Engineer: The target is a PD-(D/E)XK nuclease superfamily protein from Streptococcus sobrinus, possibly just one domain: MIKRRGFDVYRDDKFVGKIVPHTRFYDWLKENNLENTNAKQWDPDECFINYENKTVYIIEKKWQQTSGSVDEKLFGFGNKRRLYQRILDSVEDPFSVQFVFVGNDFFKQKSYRNYFEMLRGDGVKIMIDEYDMVYFGLY

The starting binder is an antibody Fv: VH: EVQLVESGGGLVQPGGSLRLSCAASGFTFDDYYIHWVRQAPGKGLEWVASINTYGGVTYYADSVKGRFTISADTSKNTAYLQMNSLRAEDTAVYYCARGLLFNPRGFDYWGQGTLVTVSS VL: DIQMTQSPSSLSASVGDRVTITCRASQSVNNWLAWYQQKPGKAPKLLIYSASILQSGVPSRFSGSRSGTDFTLTISSLQPEDFATYYCQQEQTTRYTFGQGTKVEIK

Predicted starting complex, target first:
Amino acid sequence: MIKRRGFDVYRDDKFVGKIVPHTRFYDWLKENNLENTNAKQWDPDECFINYENKTVYIIEKKWQQTSGSVDEKLFGFGNKRRLYQRILDSVEDPFSVQFVFVGNDFFKQKSYRNYFEMLRGDGVKIMIDEYDMVYFGLY
Amino acid sequence: EVQLVESGGGLVQPGGSLRLSCAASGFTFDDYYIHWVRQAPGKGLEWVASINTYGGVTYYADSVKGRFTISADTSKNTAYLQMNSLRAEDTAVYYCARGLLFNPRGFDYWGQGTLVTVSS
Amino acid sequence: DIQMTQSPSSLSASVGDRVTITCRASQSVNNWLAWYQQKPGKAPKLLIYSASILQSGVPSRFSGSRSGTDFTLTISSLQPEDFATYYCQQEQTTRYTFGQGTKVEIK
Repeated sequence: MIKRRGFDVYRDDKFVGKIVPHTRFYDWLKENNLENTNAKQWDPDECFINYENKTVYIIEKKWQQTSGSVDEKLFGFGNKRRLYQRILDSVEDPFSVQFVFVGNDFFKQKSYRNYFEMLRGDGVKIMIDEYDMVYFGLY
Repeated sequence: EVQLVESGGGLVQPGGSLRLSCAASGFTFDDYYIHWVRQAPGKGLEWVASINTYGGVTYYADSVKGRFTISADTSKNTAYLQMNSLRAEDTAVYYCARGLLFNPRGFDYWGQGTLVTVSS
Repeated sequence: DIQMTQSPSSLSASVGDRVTITCRASQSVNNWLAWYQQKPGKAPKLLIYSASILQSGVPSRFSGSRSGTDFTLTISSLQPEDFATYYCQQEQTTRYTFGQGTKVEIK
């Protein structure tokens, strides 16, 4: 059973990782002696750090009913993933960065198919309606 | 300079109450867990309680759950351990220590401890 | 709760000796294991975290290793200031537990 208490995430009462509030991601970097080398400090919606598989999951969530500015923002996610990975690559044995988009049923439309193919090619994981807990290393 | 200073220890009768303080300086208080660890005379270390000072989330050892309450006042950079229904087996030196919020890297700074003696 | 069993409970050694202390967890704690040094009348001092990573300011003669649920603290060449009691501690669960301690004395 996966449980969260504060920042702590447990599987069967054993520590797995941390959910870092969007305002505290850069504090986690400081704890690891990492600096933001990018020109802009950008706060993800959620960040899950899995210490079992040494992966940082940057999670962006969008629930939408009509087309809007999120369509243009989708093209930026691949570059954001690369910028985060560059920060983490500054140490000898870095955490891997995964960028995850989570959207509602609106994004199942065929008009998003090409966007998502491009995002997957850029290393972004696409989830619709629900979280894939196996992808996060929780199961 | 990182410092943790415990105070409030003393002699108390069984069933009594005592409140310990852990005054912190030299670091951003909200960026750390605060832990209480005790050591009975001639014995080893025993974890007692922890608090995430940012969110107020608390953890307790079974031996003290329901009797001890850990709390923090971030405006005073101070954590507290309220000890009620004290027993002879609670006699120990009580240390406070800190740990990182997001990385399990042990308890990196400790106070010098305060003695609690529970005796008739 | 996860039991942490240290061995030996005490040992005598001379300056310059290689000293090895072991700690066994009753179940997996992954790498979430710390080592502390405590001298009489003093608070514990963190030596090693994450099983093998040396805390800043700790001399390089200290090292830690893991094999499954067995953890080892090694002092490669014992110095006079290393006579102390050593404790392991697991952080795999919120119910932190320490080993019972190993006292290192001068022969």

How does it sit?

Analyst: All structures and binding effects here are predicted; no binder has been made or tested. Numbering is sequential along the heavy chain (HC) and light chain (LC). CDR-H3 lies across the target's strands and a helix containing W28 and E31. CDR-H2 meets target R5, F7 and D8, while the LC reaches target Y10, K14, F15 and Y51.

Engineer: What does HC N103Q do?

Analyst: HC N103, in CDR-H3, hydrogen-bonds to target E31 and Y51 and rests against the Y51 ring. The swap is predicted to weaken binding. The variant has no reliable pose, but glutamine's extra methylene may carry the amide past its partners.

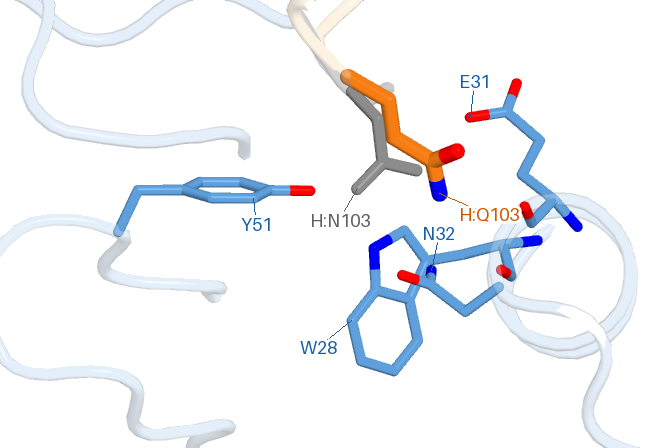
HC N103Q overlaid on the template's pose near target W28, E31, N32 and Y51, with the old side chain gray, the new one orange and target residues blue. These views use one predicted model apiece and draw its polar contacts as dashes; the text goes by what most predictions agree on, which may be fewer bonds.

Engineer: And HC D30N/Y59R?

Analyst: HC D30 in CDR-H1 only grazes target R24. HC Y59 in CDR-H2 lies against target R5 and hydrogen-bonds to D8. The predicted effect is negative, and the pose is uncertain. Both swaps make the binder more positive near target arginines, which could be unfavorable, though their effects can't be separated.

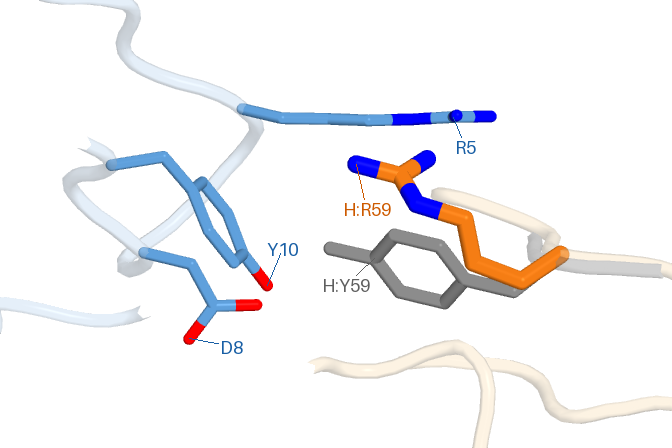
HC Y59R overlaid on the template's pose near target R5, D8 and Y10.

Engineer: How about HC F102Y/R105T, both in CDR-H3?

Analyst: HC F102 nestles among target F7, V20, R24, W28 and E31. HC R105 hydrogen-bonds to target N32 and the E31 backbone. Predicted affinity decreases, with no dependable placement. A hydroxyl may be unwelcome in that largely nonpolar pocket, or threonine may be too short to reach the helix.

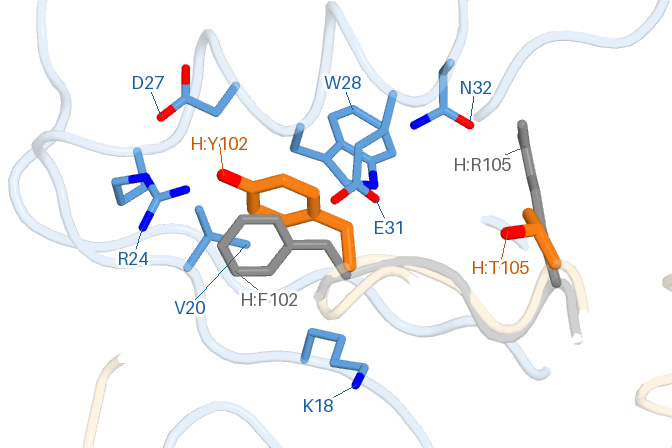
HC F102Y/R105T overlaid on the template's pose near target V20, R24, W28, E31 and N32.

Engineer: What happens with HC L100R/F102V?

Analyst: HC L100 leans on target E31, and HC F102 occupies that same pocket. This variant is inferior by the score. Its contacts can't be trusted, but valine probably leaves the pocket underfilled, and any attraction between arginine and target E31 appears insufficient to compensate.

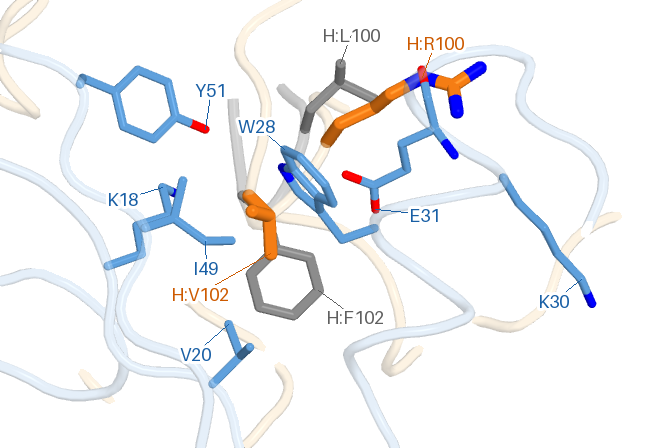
HC L100R/F102V with target K18, V20, W28, E31 and Y51.

Engineer: What about HC L101Q?

Analyst: HC L101 touches target F7, and its backbone hydrogen-bonds to target K18 and E31. The swap is predicted to strengthen binding greatly, so this becomes the template.

Glutamine keeps those contacts. Elsewhere, new hydrogen bonds link HC Y59 to target Y10, HC N103 to target W28, and LC N30 to the target's Y51 backbone. HC N103 loses its bond to target Y51, LC Q27 loses its bond to target K14, and HC P104 leaves target F15. An amide may suit a spot near charged target residues better than leucine, but its own contacts don't explain the gain.

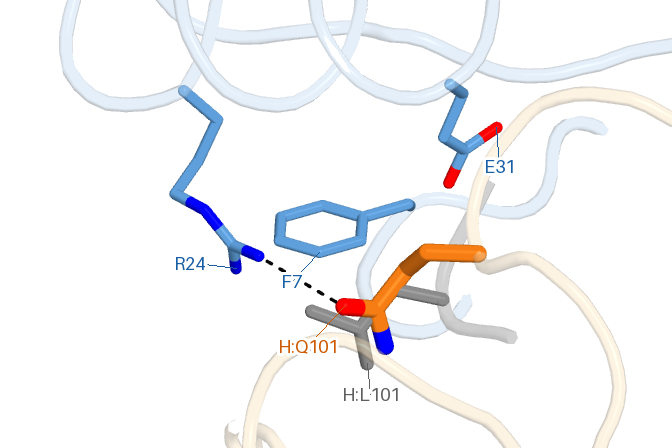
HC L101Q with target F7, R24 and E31.

Engineer: From there, what does HC Q101L with LC W32F do?

Analyst: HC Q101 makes the contacts just described. LC W32, in CDR-L1, lies against target Y51, K54 and F95 and hydrogen-bonds to the Y51 backbone. Predicted affinity decreases sharply, and no convincing pose emerges. Restoring leucine presumably gives back the earlier gain. Phenylalanine also lacks tryptophan's breadth and its ring NH, though that cost isn't isolated.

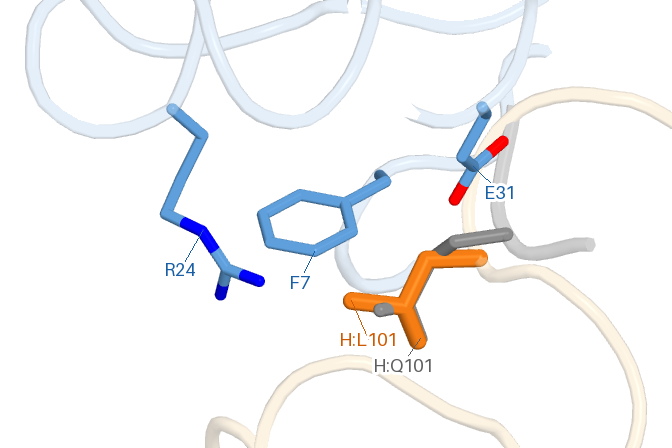
HC Q101L with target F7, R24 and E31.

Engineer: And HC Y54E/V57T in CDR-H2?

Analyst: HC Y54 rests on target F7, and HC V57 on target R5. The predicted effect is strongly negative. With the pose unresolved, I can only infer that a carboxylate is a poor substitute for a ring beside target F7, or that threonine's polarity hurts.

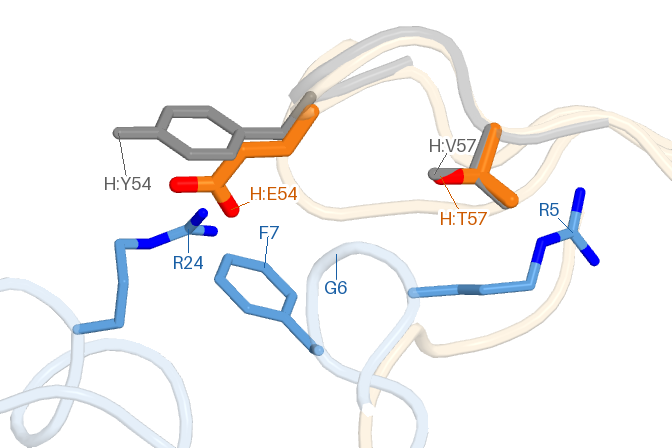
HC Y54E/V57T overlaid on the template's pose near target R5, G6, F7 and R24.

Engineer: What if the pair is HC V57T/L100A?

Analyst: The old side chains touch target R5 and E31, respectively. Predicted affinity is essentially unchanged, and the template stays.

Both smaller or more polar replacements keep those partners, though the pose shifts. HC Y33 gains a hydrogen bond to target K18 and HC F102 trades target F7 for D27, while the bonds to target Y10 and W28 disappear. These two positions seem tolerant, which makes HC Y54E the likelier cause of the previous loss.

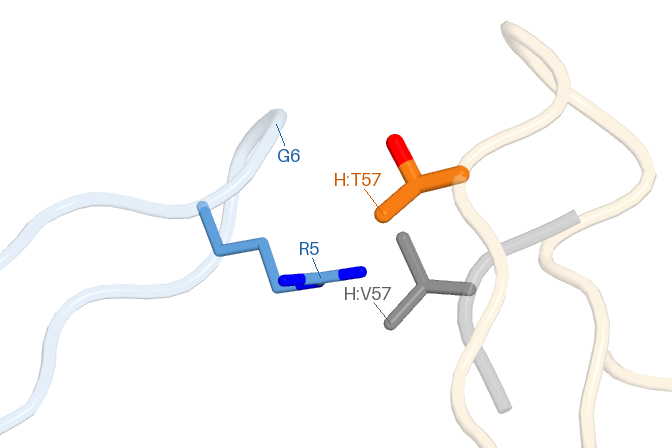
HC V57T with target R5 and G6.

Engineer: How does HC Y54Q/P104L fare?

Analyst: HC Y54 covers target F7, and HC P104 in CDR-H3 now sits against target Y51. The variant is far inferior by the score. Glutamine merely brushes target F7 and R24, leucine contacts target F15 instead of Y51, and LC N30 loses its hydrogen bonds to the target backbone. Less aromatic contact and a looser CDR-H3 could both contribute.

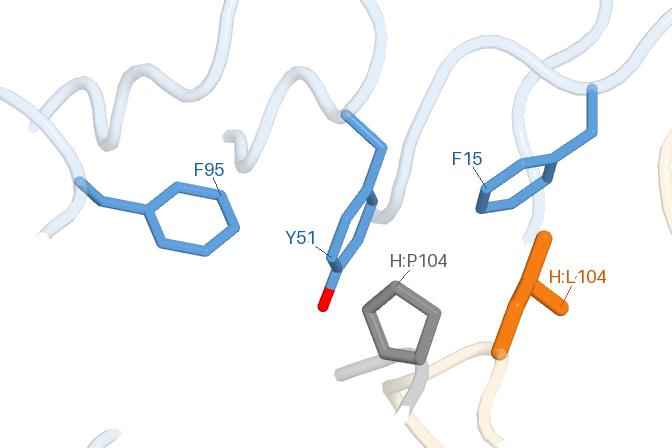
HC P104L with target F15, Y51 and F95.

Engineer: And HC Y54N with LC S50Q?

Analyst: Besides the ring against target F7, this replaces a CDR-L2 serine that has no steady contact. The pair is predicted to weaken binding severely, leaving the pose in doubt. Every variant that removes HC Y54 fares badly, suggesting the ring matters, although each carries a second swap.

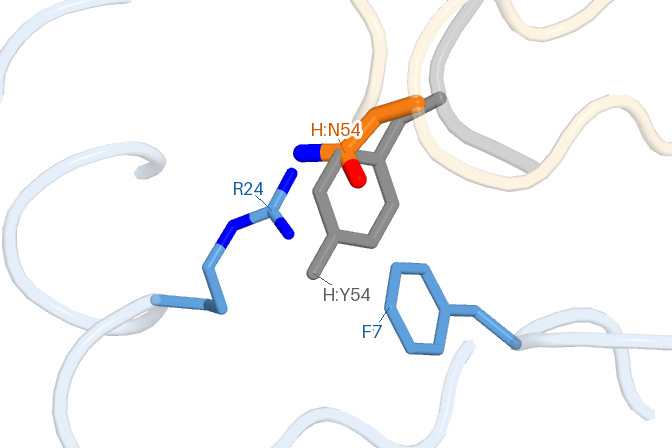
HC Y54N with target F7 and R24.

Engineer: What about LC V29I/T94P?

Analyst: LC V29 in CDR-L1 has no consistent target contact, and LC T94 in CDR-L3 touches target F15 in this template. Predicted affinity increases, and both swaps are carried forward.

Isoleucine still makes no steady contact, while proline stays against target F15. HC Y59 now also leans on target Y10, and LC N31 hydrogen-bonds to target K54, though LC N30 loses its bond to the target's Y51 backbone. Proline may stiffen its loop, and isoleucine may support CDR-L1 from within. Neither can take sole credit.

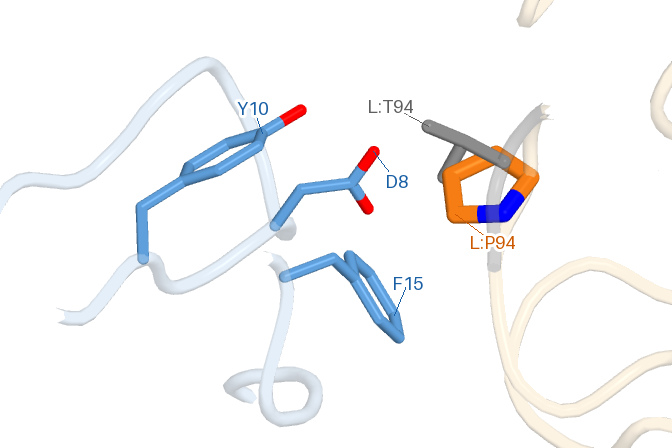
LC T94P with target D8, Y10 and F15.

Engineer: What comes of HC D31F/F102L?

Analyst: HC D31 in CDR-H1 forms a salt bridge with target R24 but sits near the like-charged D27. HC F102 is still in its pocket. The effect is predicted to be heavily negative.

The new phenylalanine touches target D27, and the salt bridge is gone. Leucine keeps most of the pocket contacts but exchanges target R24 for D27. HC Q101 gains a hydrogen bond to target R24 while losing its hold on F7 and E31. Relieving the repulsion apparently doesn't repay losing the charge pair and the pocket's aromatic ring.

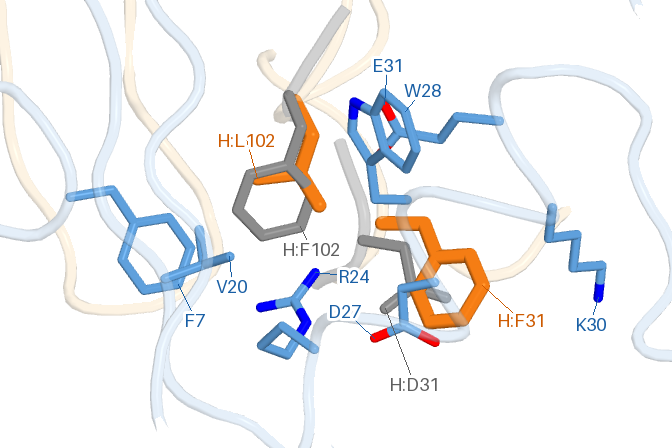
HC D31F/F102L with target F7, V20, R24, D27, W28 and E31.

Engineer: And LC P94S alone?

Analyst: LC P94 sits against target F15. Predicted affinity decreases steeply. Serine touches target Y10 instead, while HC Y59 loses Y10 and settles against R5. HC N103 switches a hydrogen bond from target W28 to Y51. Proline's rigid, nonpolar ring probably suits target F15 and helps hold the surrounding arrangement.

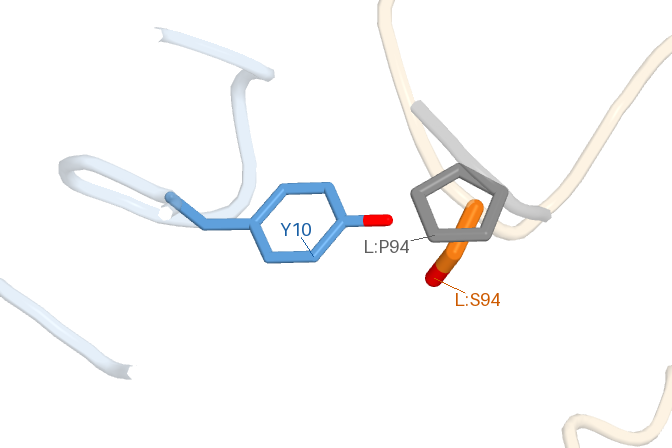
LC P94S near target Y10, with the old binder overlaid on the new pose.

Engineer: What does HC R105Q do?

Analyst: HC R105 hydrogen-bonds to the target's E31 backbone and to N32, and also lies along N32. This variant is greatly inferior by the score. Glutamine keeps the backbone bond but loses target N32. HC N103 picks up a bond to that residue, yet LC N31 lets go of target K54. Arginine's reach and multiple donors seem to suit the helix end, and its charge may complement target E31.

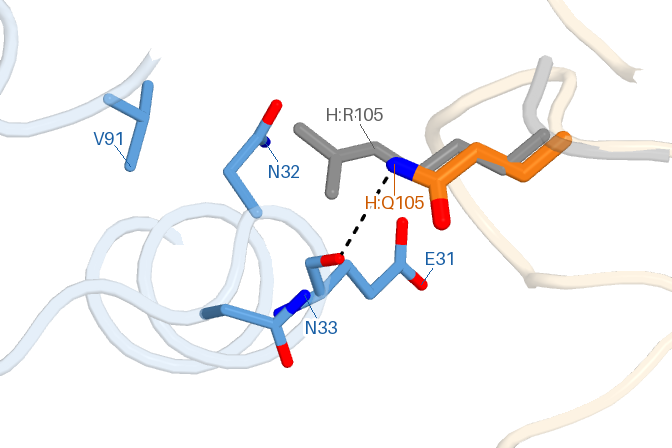
HC R105Q with target E31, N32, N33 and V91.

Engineer: Which design comes out best overall?

Analyst: The one carrying HC L101Q and LC V29I/T94P: VH: EVQLVESGGGLVQPGGSLRLSCAASGFTFDDYYIHWVRQAPGKGLEWVASINTYGGVTYYADSVKGRFTISADTSKNTAYLQMNSLRAEDTAVYYCARGLQFNPRGFDYWGQGTLVTVSS VL: DIQMTQSPSSLSASVGDRVTITCRASQSINNWLAWYQQKPGKAPKLLIYSASILQSGVPSRFSGSRSGTDFTLTISSLQPEDFATYYCQQEQTPRYTFGQGTKVEIK

It is far superior to the start by the score, with a moderately confident predicted interface.

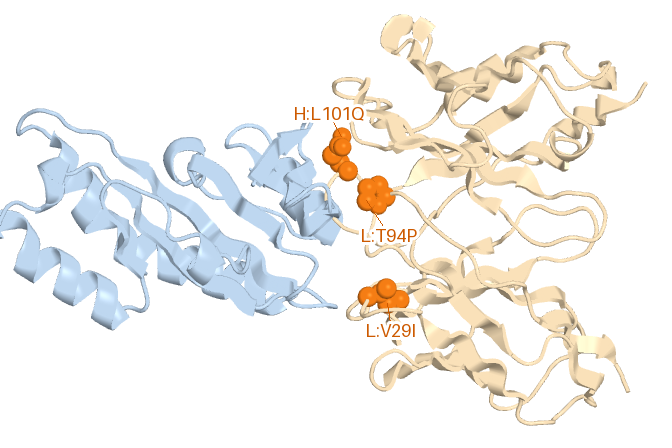
The final complex, with the target pale blue, the binder pale orange and side chains that differ from the start as orange spheres.

Engineer: So what does this target want from a binder?

Analyst: The predictions favor a CDR-H3 that hydrogen-bonds around target E31. Single swaps support glutamine over leucine at HC 101, the short amide of HC N103, and the long, charged HC R105. They also favor proline over serine at LC 94, against target F15.

Paired swaps suggest, less firmly, keeping HC F102 in the pocket by target V20 and W28, HC Y54 on target F7, and HC D31 opposite target R24. HC Y59, HC P104 and LC W32 also look worth keeping against the target's tyrosines, while HC 57 and 100 appear to have some latitude. The predictions argue against shrinking or adding a hydroxyl to HC F102, replacing interface aromatics with polar side chains, and removing the prolines from the contact loops.